Minibinder variants against a YlbF family regulator

Target, a YlbF family regulator from unclassified Bacillota: MDDLQNQTVEFVEQIKKSDVYINFLQSKKNLALKPNLSAQFDEFRKSCFEIQLGHNYGYYNCYEQLVNLKNANDELLSHSLVKEFMEDEIKMTKLIWEIFNHLVEEIEFDVDFLE

Starting binder: PTEEQEDTAAVLISVMPDALGILVRRLVRSPSDEAAEELMDLIRVKERIVAELVEATGGDTSGYEEHLETLRQALRNAALLVRMYRRARRAERQ

All structures and binding effects described here were inferred by computation, not observed in experiments.

1. The first variant was M16K+L23N+L42E. Binder L42 packed against target Q52 and L53, while M16 grazed Q52 and L23 grazed L53. Predicted engagement was severely impaired, and the starting design remained the current lead. No reliable binding arrangement emerged. Putting charged and polar groups against a partly hydrophobic surface may have been costly, but no single replacement could be blamed.

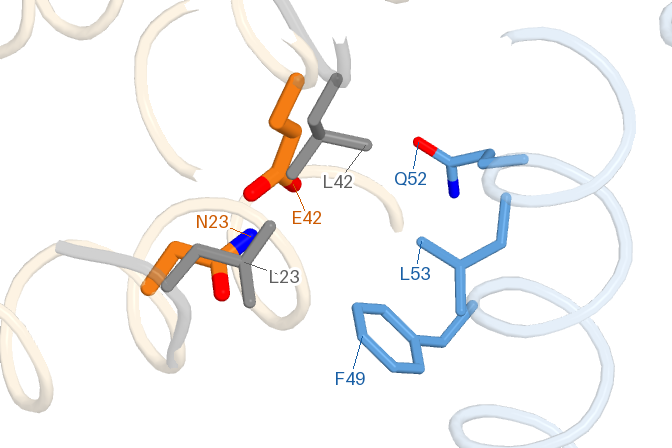
L42E and L23N near target F49, Q52 and L53, with old side chains gray, new ones orange and target residues blue. Dashes in these pictures mark polar contacts in a single prediction; the text counts only contacts that most of the models share.

2. In V45F+Q73L, the original valine lay against target Q52 and C62, and the glutamine against W97 and N101. The modelled complex was about as stable as before, and the lead stayed. F45 retained only C62, while L73 added target E98. Some packing elsewhere disappeared, possibly offsetting any gain.

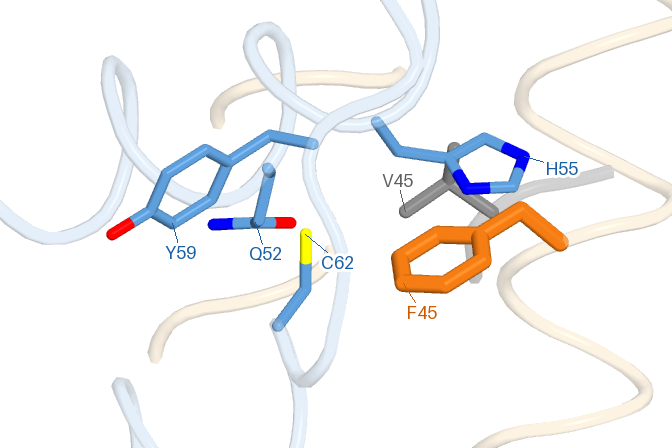
V45F beside target Q52, H55, Y59 and C62.

3. Next came R48E+T57S+N77L. Binder R48 rested on target Y59, T57 had no lasting contact, and N77 touched W97 and F100, hydrogen-bonding to the W97 backbone. The combination was predicted to be neutral and was dropped. E48 only brushed target H55, and S57 stayed clear. L77 exchanged the hydrogen bond for broader packing that included target N101 and V104, perhaps an even trade.

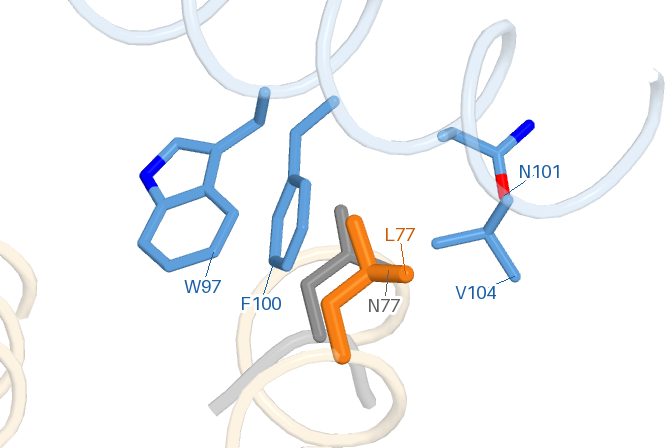
N77L among target W97, F100, N101 and V104.

4. N77G+R87A replaced the same asparagine, along with an arginine that touched target F113 and hydrogen-bonded to the D110 backbone. I'd call this a predicted winner, and it became the current lead. Both small residues made only glancing contact, but binder Q73 gained a backbone hydrogen bond to target N101, R76 a salt bridge to E105, and R83 packing against V111. Removing bulk may have let the third helix settle better.

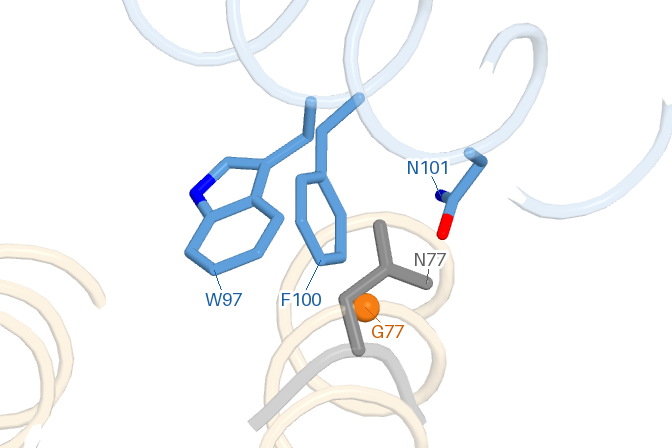
N77G facing target W97, F100 and N101.

5. M16Q+I22V changed a methionine that skimmed target Q52 and an isoleucine that rested on F49. Predicted engagement was preserved, and the lead stood. Binder Q16 remained marginal, and V22 still reached target F49, so the shorter hydrophobic side chain seemed sufficient. New packing elsewhere came with loss of the salt bridge to target E105.

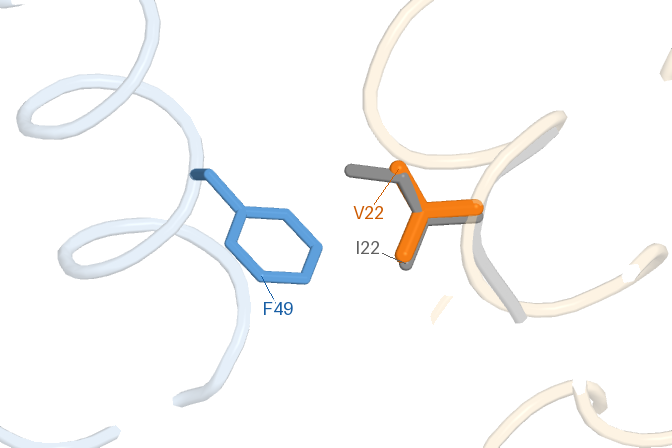
I22V against target F49.

6. I22V+K46Q+R76K again shortened the residue on target F49, and replaced a lysine hydrogen-bonded to Q52 and an arginine paired with E105. The modelled complex was much more stable, making this the current lead. V22 and Q46 kept their predecessors' contacts, while K76 held the salt bridge and also packed against target N101. Binder Q73 gained a side-chain hydrogen bond to N101, and L81 reached target W97. A better-seated third helix may have helped, though no replacement was isolated.

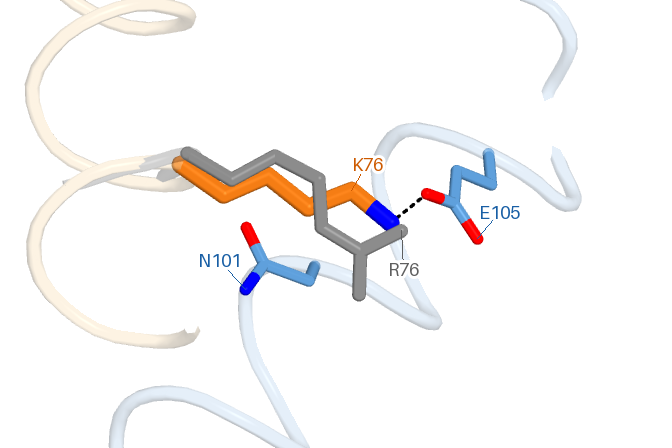
R76K near target N101 and E105.

7. R83L replaced an arginine that lay against target V111 and formed a salt bridge with D112. It was neutral for predicted binding and was not kept. The leucine packed against target V111 and L114, so hydrophobic contact apparently compensated for the lost charge pair.

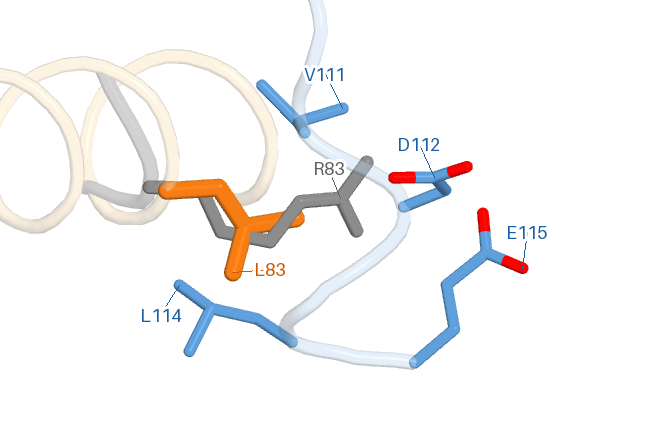
R83L beside target V111, D112, L114 and E115.

8. In D41G+E66A, the original aspartate only brushed target Y59, and the glutamate only brushed K94. I'd call the pair neutral in the prediction, and the lead was unchanged. Neither new residue held a contact, and some packing by the first two helices disappeared. The acidic side chains had probably contributed little.

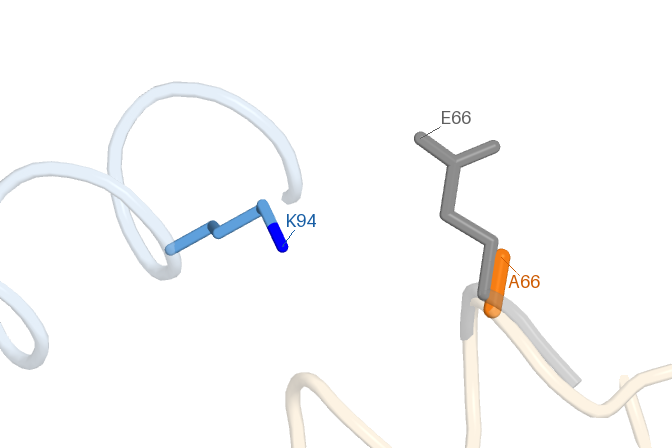
E66A near target K94.

9. T70I+K76R+G77H followed. Binder T70 touched target I90, T93 and K94, K76 touched N101 and paired with E105, and the G77 backbone hydrogen-bonded to N101. Predicted engagement was impaired, and the variant was dropped. I70 kept the same partners, and H77 packed against target W97, F100 and N101. However, R76 lost contact, and the backbone hydrogen bonds from positions 73 and 77 vanished. Added bulk may have displaced the helix.

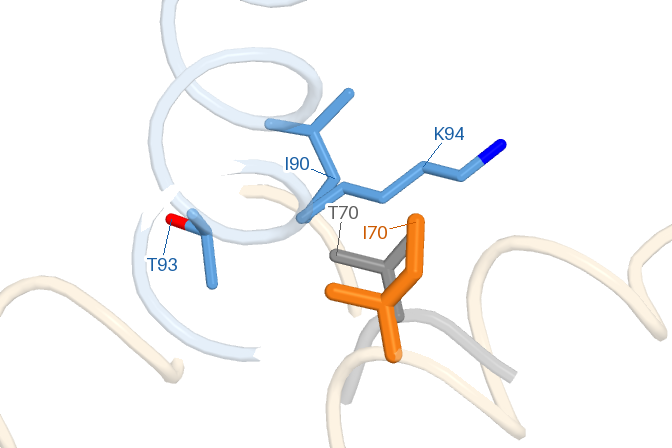
T70I against target I90, T93 and K94.

10. L42F+L80V+L81Y replaced leucines that contacted, respectively, target Q52 and L53, V104, and W97 and F100. The modelled complex was less stable, so the lead stayed. F42 added target F49 and V80 added F100 and V111, while Y81 lost W97. Despite some new contacts elsewhere, packing against target C48, C62 and Y63 was reduced, suggesting that the larger rings shifted the fit.

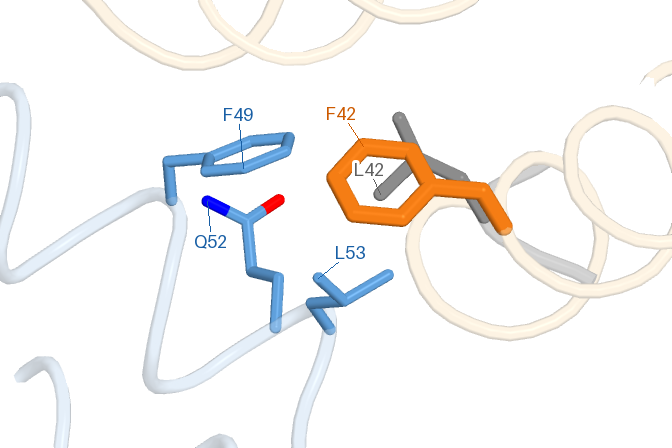
L42F beside target F49, Q52 and L53.

11. P17L replaced a first-helix proline that touched target T93. It was predicted to be beneficial and became the current lead. The leucine reached target I90 as well as T93. Binder V11 gained packing against target F44, L23 against L53, and V15 a backbone hydrogen bond to Q52, although some third-helix contacts lapsed. Leucine probably offered more hydrophobic surface and, by restoring a backbone NH, a more regular helix.

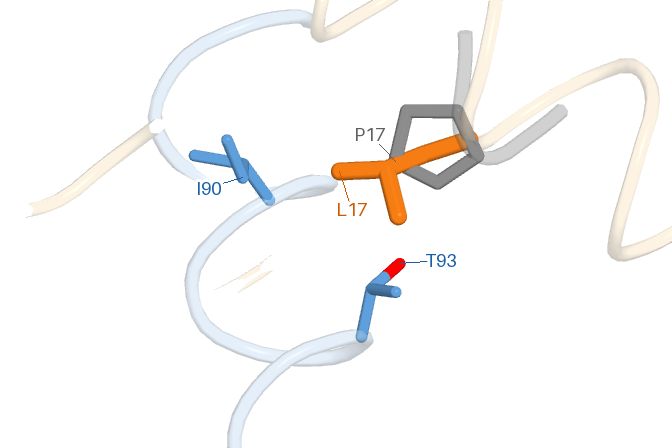
P17L beside target I90 and T93.

12. A56L enlarged an alanine that grazed target Y63. I'd call it neutral for predicted binding, and it was not adopted. The leucine also merely grazed Y63, so the position probably lay too far out to benefit. Contacts appeared elsewhere, but binder D7 lost its salt bridge to target K70.

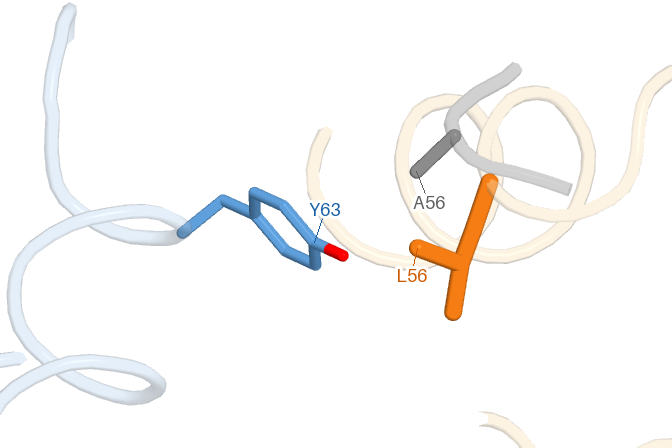
A56L near target Y63.

13. D18Q+E38Q neutralized an aspartate close to the like-charged target E89 and a glutamate resting on target L53. Predicted engagement was preserved, and the lead stood. Q18 hydrogen-bonded to E89 and touched target R45, while Q38 largely withdrew and binder L17 lost target I90. The lost packing may have cancelled any relief from charge repulsion.

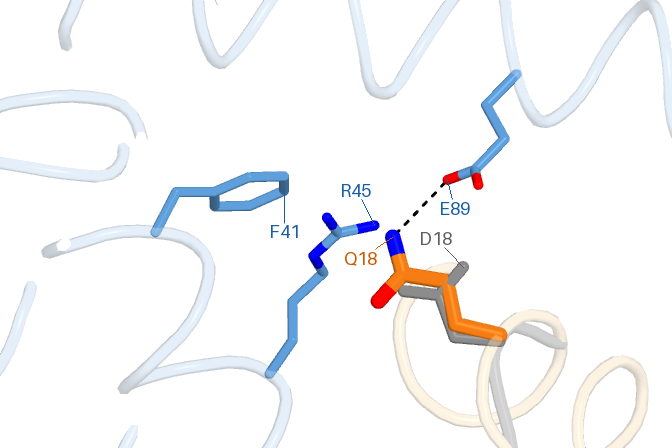
D18Q near target F41, R45 and E89.

14. L23K+L80K+R83K came next. Binder L23 contacted target F49 and L53, L80 contacted F100 and V104, and R83 touched V111 and paired with D112. Modelled stability was about the same, and the variant was set aside. K23 kept only F49, K80 lost F100 but paired with D112, and K83 paired with target E115. These salt bridges may have balanced the reduced packing and the loss of binder K76's bridge to target E105.

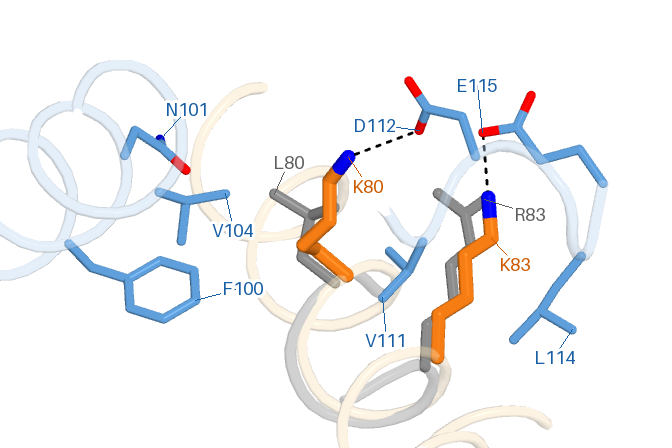
L80K and R83K near target F100, V104, V111, D112 and E115.

15. In Q73L+L80A+R90A, the original glutamine hydrogen-bonded to target N101 through both side chain and backbone, the leucine touched F100 and V104, and the arginine touched L114. The set was predicted to be neutral and was not carried forward. L73 kept the backbone bond, while both alanines made only faint contact. These side chains seemed dispensable, though binder A87 gained possibly compensating packing against target F113.

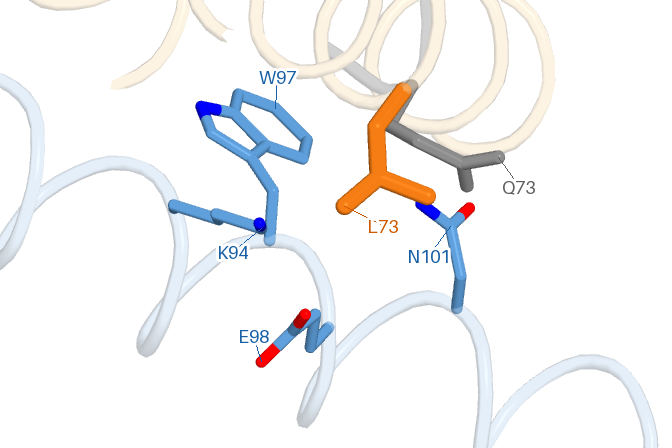
Q73L among target K94, W97, E98 and N101.

16. E52Q+L80A altered a glutamate lying against target Y63 and the leucine on F100 and V104. I'd call it neutral in the model, and the lead stayed. The glutamine still packed against Y63, suggesting that this contact needed no charge. A80 again made little contact at no evident cost.

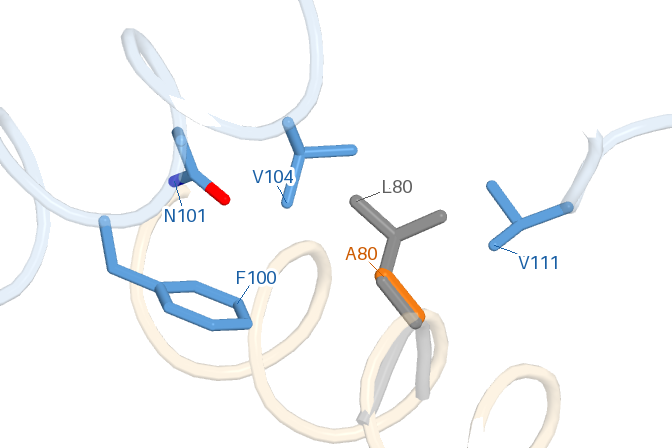
L80A facing target F100, N101, V104 and V111.

17. L17M+A19V+T70V changed binder L17 on target I90 and T93, A19 on F49, and T70 on I90 and K94. Predicted engagement was impaired, and the variant was rejected. M17 and V70 kept their partners, while V19 added target C48 and Q52. Binder V11 lost target F44, and V15 lost its hydrogen bond to Q52. The branched V19 may have crowded the first helix, although the other replacements could also have contributed.

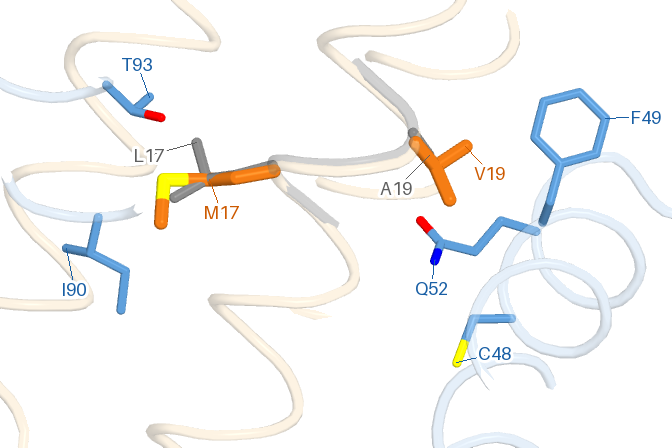
A19V and L17M near target C48, F49, Q52, I90 and T93.

The best design was variant 11, carrying P17L+I22V+K46Q+R76K+N77G+R87A. It had a confidently modelled interface and was predicted to bind far better than the start.

Final binder: PTEEQEDTAAVLISVMLDALGVLVRRLVRSPSDEAAEELMDLIRVQERIVAELVEATGGDTSGYEEHLETLRQALKGAALLVRMYRAARRAERQ

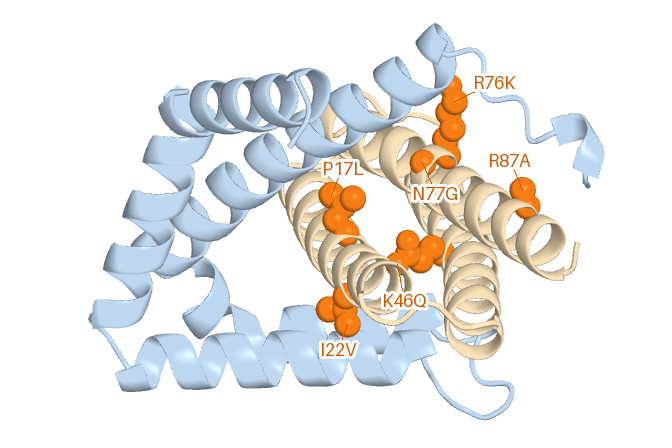
The final complex, with the target pale blue, the binder pale orange and side chains changed from the start shown as orange spheres.

The predictions favored modest hydrophobic side chains at binder positions 11, 12, 15, 19, 22, 42, 45 and 49, covering target F44, C48, F49, L53, C62, Y63 and L66. Leucine at binder 17, against target I90 and T93, was the only gain traced to a single replacement. The favored combinations also placed glycine at binder 77 near target W97 and N101, alanine at 87 near F113, glutamine at 46 bonded to Q52, and lysine at 76 paired with E105. Binder 73, 80 and 83 tolerated varied chemistry, and extra contacts alone did not ensure a better prediction.

The predictions argued for avoiding glutamate or phenylalanine at binder 42, isoleucine or valine at 70, valine at 19, histidine at 77 and tyrosine at 81. Each was tested only alongside other replacements, so those cautions remain tentative.